The target is an MmcQ/YjbR family DNA-binding protein from Streptosporangiaceae.

Target sequence: MNEDEFTRHALSLPEVEQTTAYGPWGFALKVRGKSFAFIAMDGDVAHVKATREEQAAWAAEDPAAFEPSYSAGRFGWVLVRLPRADSGDVRELLTEAWRLTAPKRLLPKLSDADL

Starting nanobody, numbered sequentially along its chain: QVQLVESGGGSVQPGESLRLSCQASGRNFRMIAAAWYRQAPGKQRELVARILDGGSTNYGDSAWGRFTISRDNTRNTVYLQMTSLNVEDTAVYYCNGLFFDEETETDFEDYWGRGTQVTVSS

Predicted complex (target, then binder):
Amino acid sequence: MNEDEFTRHALSLPEVEQTTAYGPWGFALKVRGKSFAFIAMDGDVAHVKATREEQAAWAAEDPAAFEPSYSAGRFGWVLVRLPRADSGDVRELLTEAWRLTAPKRLLPKLSDADL
Amino acid sequence: QVQLVESGGGSVQPGESLRLSCQASGRNFRMIAAAWYRQAPGKQRELVARILDGGSTNYGDSAWGRFTISRDNTRNTVYLQMTSLNVEDTAVYYCNGLFFDEETETDFEDYWGRGTQVTVSS
């Protein structure tokens, strides 16, 4: 997976916005003002929101690609090494992050193809 | 909200050292990453050093080999140790920090300090 593929999938989800201001650090992907993903400036590392249970499962399944985020990991965020990660896995992780973050009324807008 | 305050600037002679500090204050935040930038009169702001989430560092060309960035998470402080200073290092030094909002658990935001002056002259 690369930065362009990551961003394209996230933006395909209902009402997702990419931040328009890049700080020195990268950018966030938001739904209704809440971040569910953050991509680092170099484009090789992303952080994606998950539950602590899901975070542990991803890290156990593929520790080369997924681990708890260093600073935000105590809140369920997953560090993703995009060059190491399977694209299907990352799309699933992103879709679940959106589902955790989006207002309930938006959930029906998510198509089965995005699962 | 987070406020960043730089300190430790001043006037020194060529070859001397300075240590800059950047203190973060506020409620319900976690510092993810930090960087030092500098701006000399008439020049664009340039990267000096950054320390990323997880502790890895990288440096701008002007700082390589002479400056060291570090952080103390218990004090929410970022440091820039500058050695072998020369007149071309004269600038206002700014810190920038990327923060996670622990109250909402969803928001990332960066903040700039006001800057501290470093002057290197004979």
């Amino acid at each position: 997976m690369n930065e362009d593929e990551f961003t394209r999938h996230a933006l395909s989800l209902p009402e997702v916005e990419q931040t328009t201001a890049y700080g020195p650090w990268g950018f966030a992907l938001k739904v209704r003002g809440k971040s569910f993903a953050f991509i680092a400036m170099d484009g090789d590392v992303a952080h994606v929101k998950a539950t602590r249970e899901e975070q542990a499962a991803w890290a156990a399944e593929d520790p080369a690609a997924f681990e708890p985020s260093y600073s935000a990991g105590r809140f369920g965020w997953v560090l993703v090494r995009l060059p190491r990660a399977d694209s299907g896995d990352v799309r699933e992780l992103l879709t679940e992050a959106w589902r955790l973050t989006a207002p309930k009324r938006l959930l029906p807008k998510l198509s089965d193809a995005d699962l | 909200q987070v406020q960043l305050v730089e300190s430790g600037g001043g006037s020194v002679q060529p070859g001397e050292s300075l240590r800059l500090s950047c203190q973060a204050s506020g409620r319900n935040f976690r510092m993810i990453a930090a960087a030092w930038y500098r701006q000399a009169p008439g020049k664009q702001r340039e990267l000096v050093a950054r320390i990323l989430d997880g502790g890895s560092t990288n440096y701008g060309d002007s700082a390589w080999g002479r400056f060291t960035i570090s952080r103390d998470n218990t004090r929410n402080t970022v440091y820039l140790q500058m050695t072998s200073l020369n007149v071309e290092d004269t600038a206002v030094y700014y810190c920038n920090g990327l923060f996670f909002d622990e109250e909402t658990e969803t928001d990332f935001e960066d903040y700039w300090g006001r800057g501290t002056q470093v002057t290197v002259s004979s």

All structures and binding outcomes here are computed predictions, and none has been measured.

## Design 1: Phe29Tyr

Problem: If we swap in Phe29Tyr, does the binder hold the target any differently?

Solution: Yes, it is predicted to hold better and becomes the current lead. Neither ring makes steady target contact from this CDR1 position, so the effect may be indirect. Elsewhere, binder Glu102 gains a salt bridge to target Arg74 and binder Asp110 meets target Tyr22, while binder Arg30 loses its hydrogen bond to target Ser71's backbone.

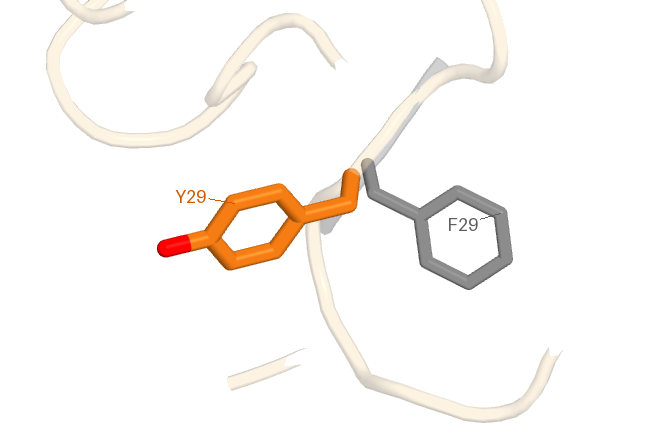
Phe29Tyr, with the old side chain gray and the new orange; target residues, blue in these close-ups, are too distant to appear. Dashes in these pictures mark polar contacts in a single prediction; some don't hold up in repeat predictions, and the text doesn't count them.

## Design 2: Ala33Asn

Problem: I'm tempted to drop Ala33Asn. Would that mean missing a better binder?

Solution: No, predicted binding declines, and the lead stays. Both side chains rest against target Trp25 from CDR1, so the contacts do not explain the loss.

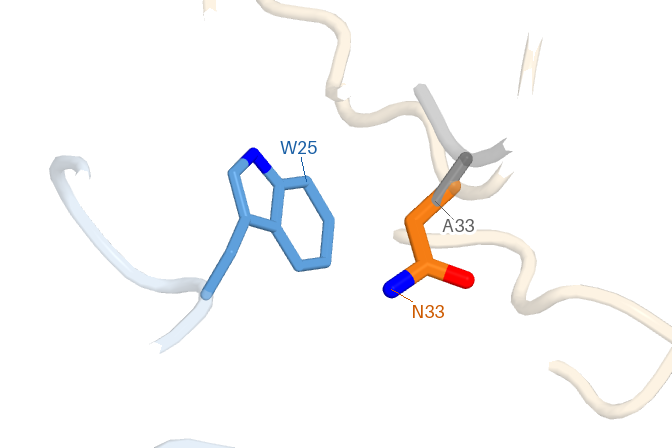
Ala33Asn beside target Trp25.

## Design 3: Ile32Met

Problem: Does Ile32Met leave binding better or worse than in the current lead?

Solution: Far better, by prediction, so the swap is kept. In CDR1, isoleucine only grazes target Ser71, whereas methionine settles against both Ser71 and His47. Its longer, unbranched chain probably reaches a surface that isoleucine cannot. Binder Arg30 also regains its hydrogen bond to that serine's backbone.

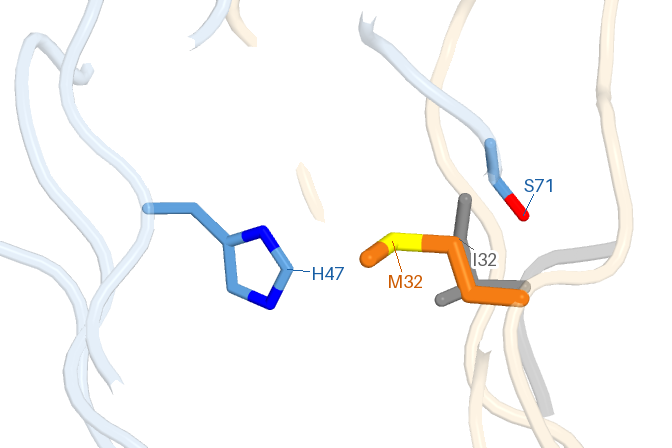
Ile32Met with target His47 and Ser71.

## Design 4: Asn58Asp

Problem: Would Asn58Asp make the binder behave any differently from the current lead?

Solution: No, predicted binding is essentially unchanged, and the swap is left out. Neither residue steadily touches the target from this CDR2 position, so the added negative charge presumably has no partner there.

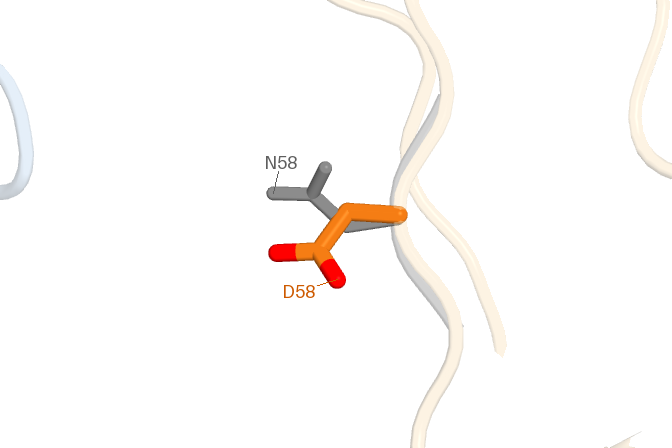
Asn58Asp, with no target residue near enough to draw.

## Design 5: Phe100Val

Problem: With Phe100Val swapped in, does the binder's hold change?

Solution: Yes, the modelled hold weakens, so phenylalanine stays. Its CDR3 ring lies against target Ala72, Phe75 and Trp77, while valine makes no lasting contact. Binder Glu102 also leaves target Phe75. Valine is hydrophobic but seems too short for this aromatic patch.

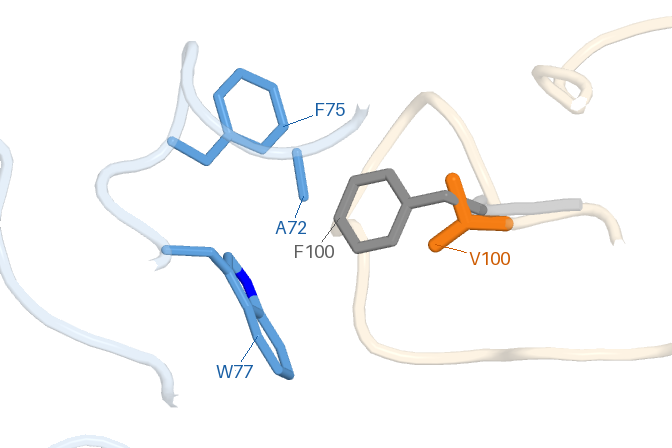
Phe100Val with target Ala72, Phe75 and Trp77.

## Design 6: Asn96Leu

Problem: Would skipping Asn96Leu mean missing a better binder?

Solution: No, expected binding falls, and the lead is unchanged. Asparagine, at the base of CDR3, forms a hydrogen bond with target Trp25. Leucine touches target Pro24 and Trp25, but its side chain cannot make that bond. The polar link appears to be worth more than the hydrophobic contact replacing it.

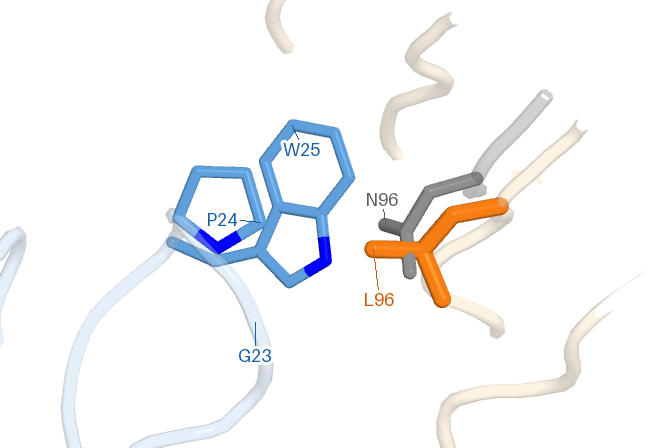
Asn96Leu with target Gly23, Pro24 and Trp25.

## Design 7: Phe100Met

Problem: Tell me whether Phe100Met binds better or worse than the current lead.

Solution: Worse, in the prediction, so it is set aside. Methionine reaches the same target residues as phenylalanine: Ala72, Phe75 and Trp77. Salt bridges even appear, from binder Arg50 to target Asp42 and binder Glu105 to target Lys49. Reach is apparently not enough, and a flat, rigid ring may fit these aromatic neighbours better than a flexible chain.

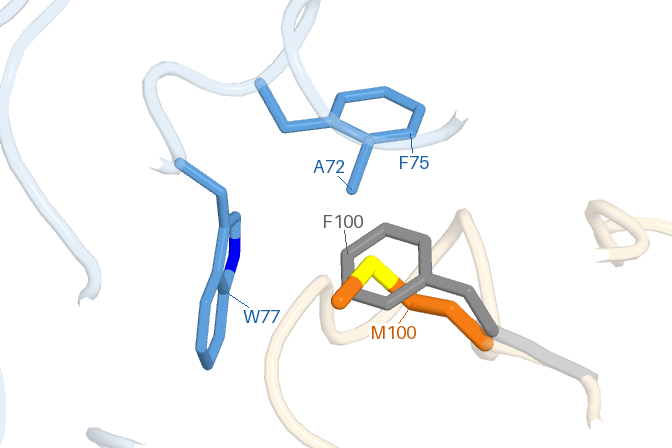
Phe100Met with target Ala72, Phe75 and Trp77.

## Design 8: Leu98Ala

Problem: Would Leu98Ala bind any differently from the current lead?

Solution: Yes, it is predicted to bind far more weakly, and leucine stays. This CDR3 leucine touches target Trp25 and Phe38, whereas alanine reaches only Trp25. Binder Phe108 also loses target Ser35. The shorter side chain probably leaves a gap among the hydrophobic groups.

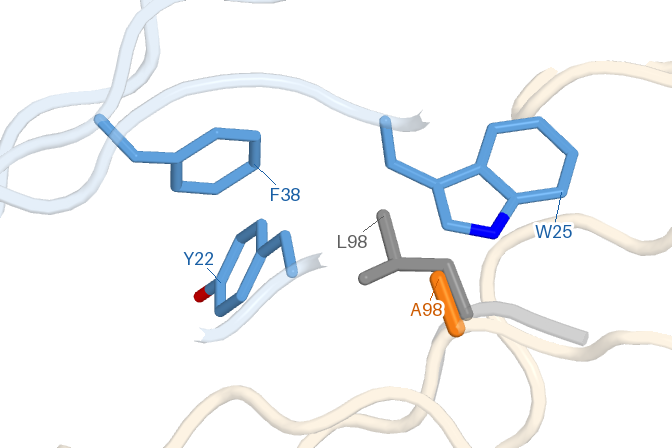
Leu98Ala with target Tyr22, Trp25 and Phe38.

## Design 9: Ala33Asn

Problem: If we swap Ala33Asn into the lead that now carries Met32, does the hold change?

Solution: Yes, the predicted hold improves, making this the current lead. Asparagine lies against target Trp25 just as alanine does, and binder Arg30 loses its bond to target Ser71, so the contacts offer no explanation. Only Ile32Met separates this design from Design 2, which suggests that the best residue at 33 depends on its neighbour.

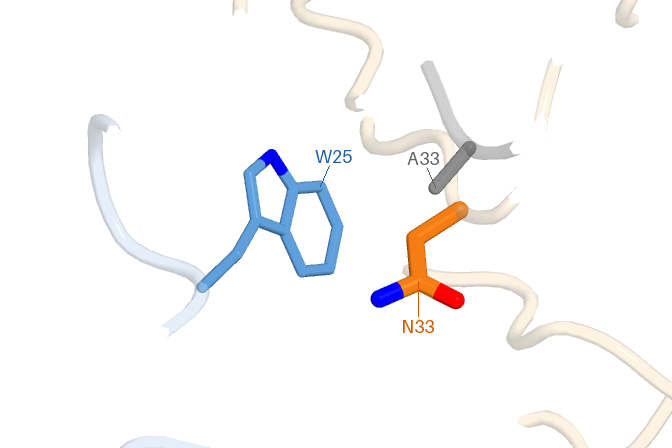
Ala33Asn next to target Trp25.

## Design 10: Asp53Ala

Problem: I'm tempted to pass over Asp53Ala. Would I miss a better binder?

Solution: No, computed binding drops sharply, so aspartate stays. From CDR2 it nestles against target Tyr70 and Ser71, hydrogen bonding to both backbones and to the serine side chain. Alanine keeps only a nonpolar contact with Tyr70. The carboxylate probably anchors this target loop in a way a methyl group cannot.

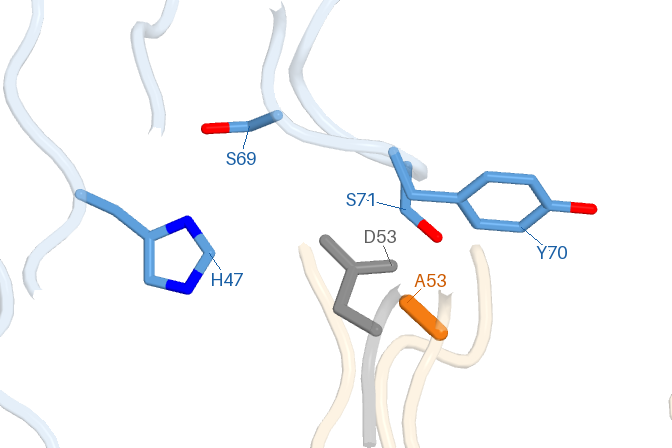
Asp53Ala with target His47, Ser69, Tyr70 and Ser71.

## Design 11: Glu109Ala

Problem: Is binding better or worse with Glu109Ala?

Solution: Neither; predicted binding is about equal, and the lead stands. Both residues merely brush target Tyr22, so this CDR3 charge seems to contribute little. Binder Leu98 gains contact with that tyrosine, to no clear benefit.

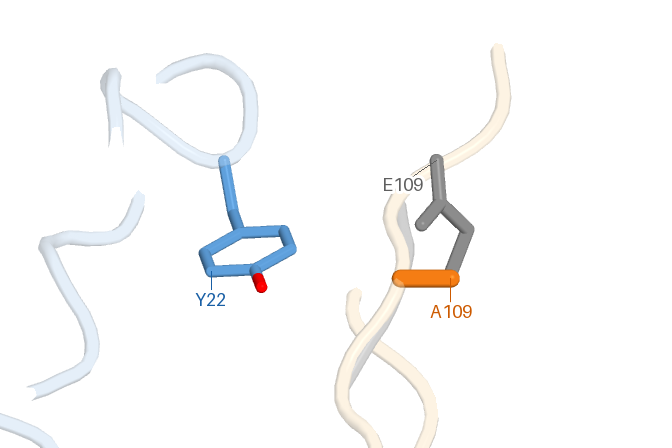
Glu109Ala near target Tyr22.

## Design 12: Phe100Gly

Problem: Would Phe100Gly change how the current lead binds?

Solution: Yes, predicted binding is far weaker, and the swap is discarded. No reliable bound arrangement emerges, so glycine's contacts cannot be described. It removes the ring that meets target Ala72, Phe75 and Trp77, and it may also loosen CDR3.

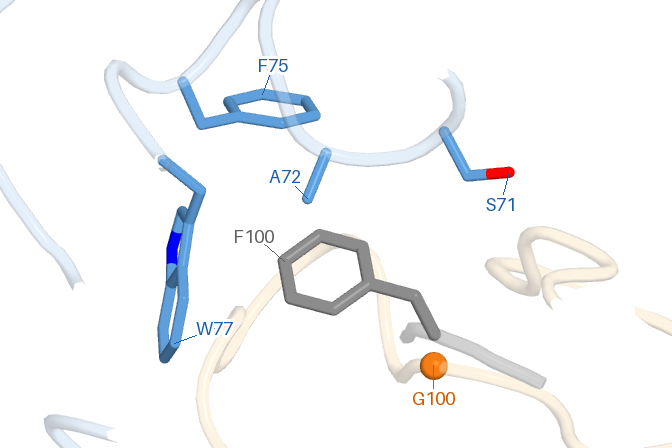
Phe100Gly laid onto the earlier design's pose, with target Ser71, Ala72, Phe75 and Trp77.

## Design 13: Glu102Gln

Problem: If we swap in Glu102Gln, does the binder hold on any differently?

Solution: Not really; the modelled hold is much as before, and glutamate stays. These similarly shaped CDR3 side chains both lean on target Phe75. The charge appears dispensable in this lead, despite the salt bridge seen in Design 1.

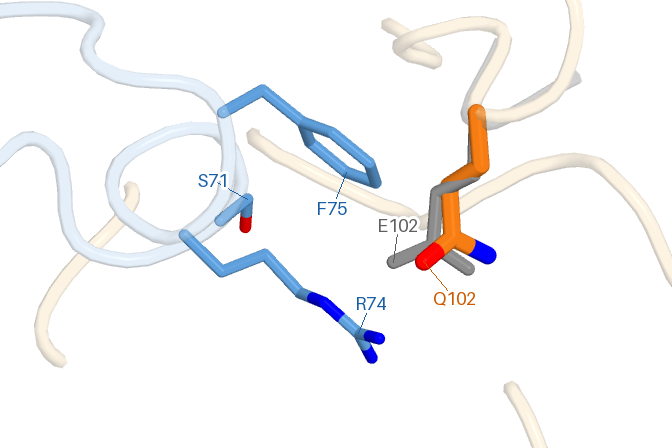
Glu102Gln with target Ser71, Arg74 and Phe75.

## Design 14: Asn33Trp

Problem: Would dropping Asn33Trp mean missing a better binder?

Solution: No, predicted binding declines steeply, so asparagine stays. Tryptophan keeps the contact with target Trp25 and extends to target Phe38, Ala40 and His47, while binder Leu52 loses touch with Trp25. The bulky ring may crowd the interface, so a wider reach need not mean a better fit.

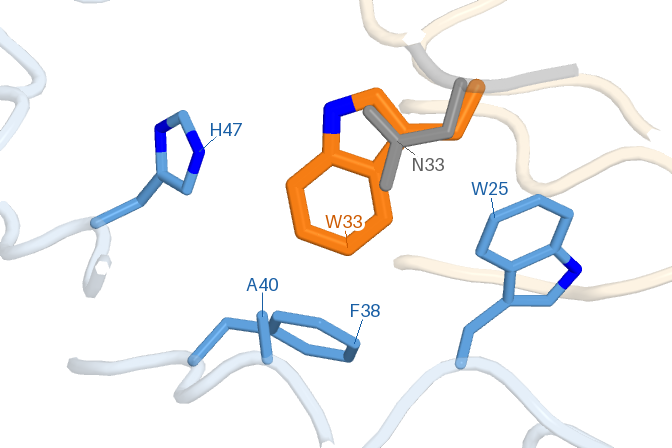
Asn33Trp with target Trp25, Phe38, Ala40 and His47.

## Design 15: Leu98Tyr

Problem: Tell me whether Leu98Tyr binds better or worse than the current lead.

Solution: Far worse, as modelled, and it is not kept. Tyrosine retains target Trp25 and Phe38 and adds Tyr22. However, binder Met32 loses target His47, binder Phe108 loses target Phe38, and binder Thr106 loses its backbone hydrogen bond to target Ser35. The ring probably displaces its neighbours. Taken with the alanine result, this suggests a space sized for leucine.

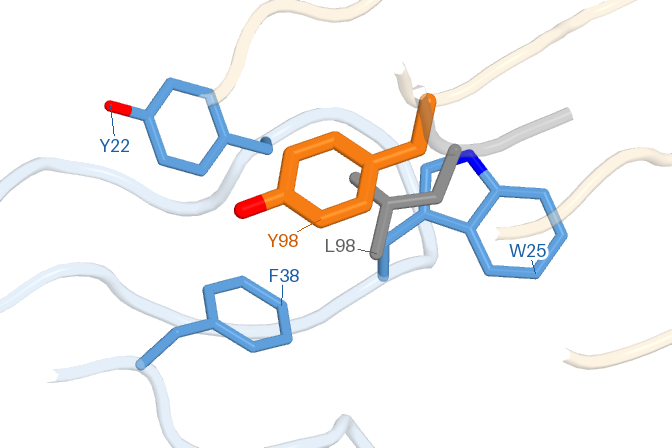
Leu98Tyr with target Tyr22, Trp25 and Phe38.

## Design 16: Phe108Thr

Problem: Would Phe108Thr bind any differently from the current lead?

Solution: Yes, it is expected to bind far more weakly, so phenylalanine stays. Its CDR3 ring covers target Ser35, Phe38 and Trp77, whereas threonine only skims Tyr22. Binder Leu98 also loses target Phe38, and binder Met32 shifts from target His47 to Phe38. The ring likely both covers these target strands and supports the surrounding contacts.

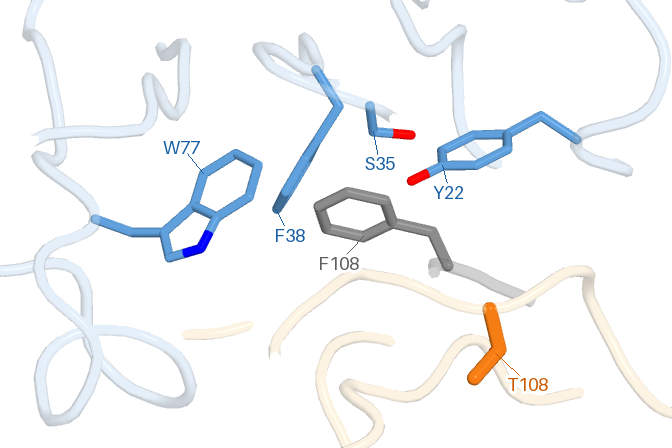
Phe108Thr with target Tyr22, Ser35, Phe38 and Trp77.

## What the target wants

The best overall is Design 9, Phe29Tyr/Ile32Met/Ala33Asn, which is predicted to bind far better than the start through a confidently modelled interface.

Final sequence: QVQLVESGGGSVQPGESLRLSCQASGRNYRMMNAAWYRQAPGKQRELVARILDGGSTNYGDSAWGRFTISRDNTRNTVYLQMTSLNVEDTAVYYCNGLFFDEETETDFEDYWGRGTQVTVSS

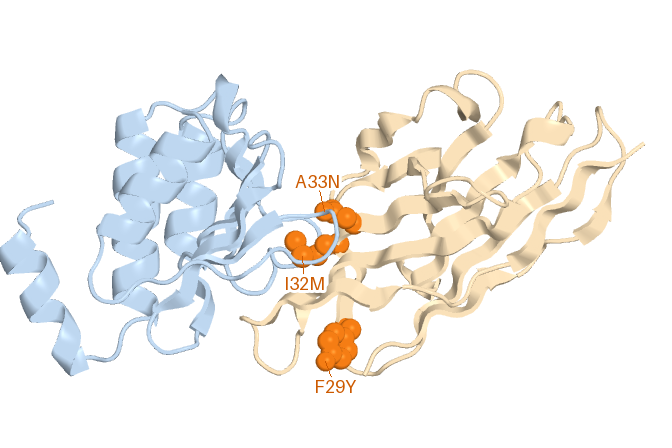
The final complex, with the target pale blue, the binder pale orange and the side chains changed from the start as orange spheres.

The predictions favor well-fitted hydrophobic side chains on the target's aromatic surface: binder Phe100 against Ala72, Phe75 and Trp77, binder Phe108 against Ser35, Phe38 and Trp77, and binder Leu98 against Trp25 and Phe38. They also favor the long, flexible binder Met32 reaching target His47 and Ser71.

The preferred polar anchors are binder Asp53, bonded to target Tyr70 and Ser71, and binder Asn96, bonded to target Trp25. Binder Tyr29 helps for unclear reasons, and Asn33 helps only once Met32 is present. Binder positions 58, 102 and 109 tolerate the charge changes tried.

The predictions argue against giving up the rings at binder positions 100 and 108, shrinking or enlarging Leu98, placing a bulky ring at 33, or making either polar anchor nonpolar.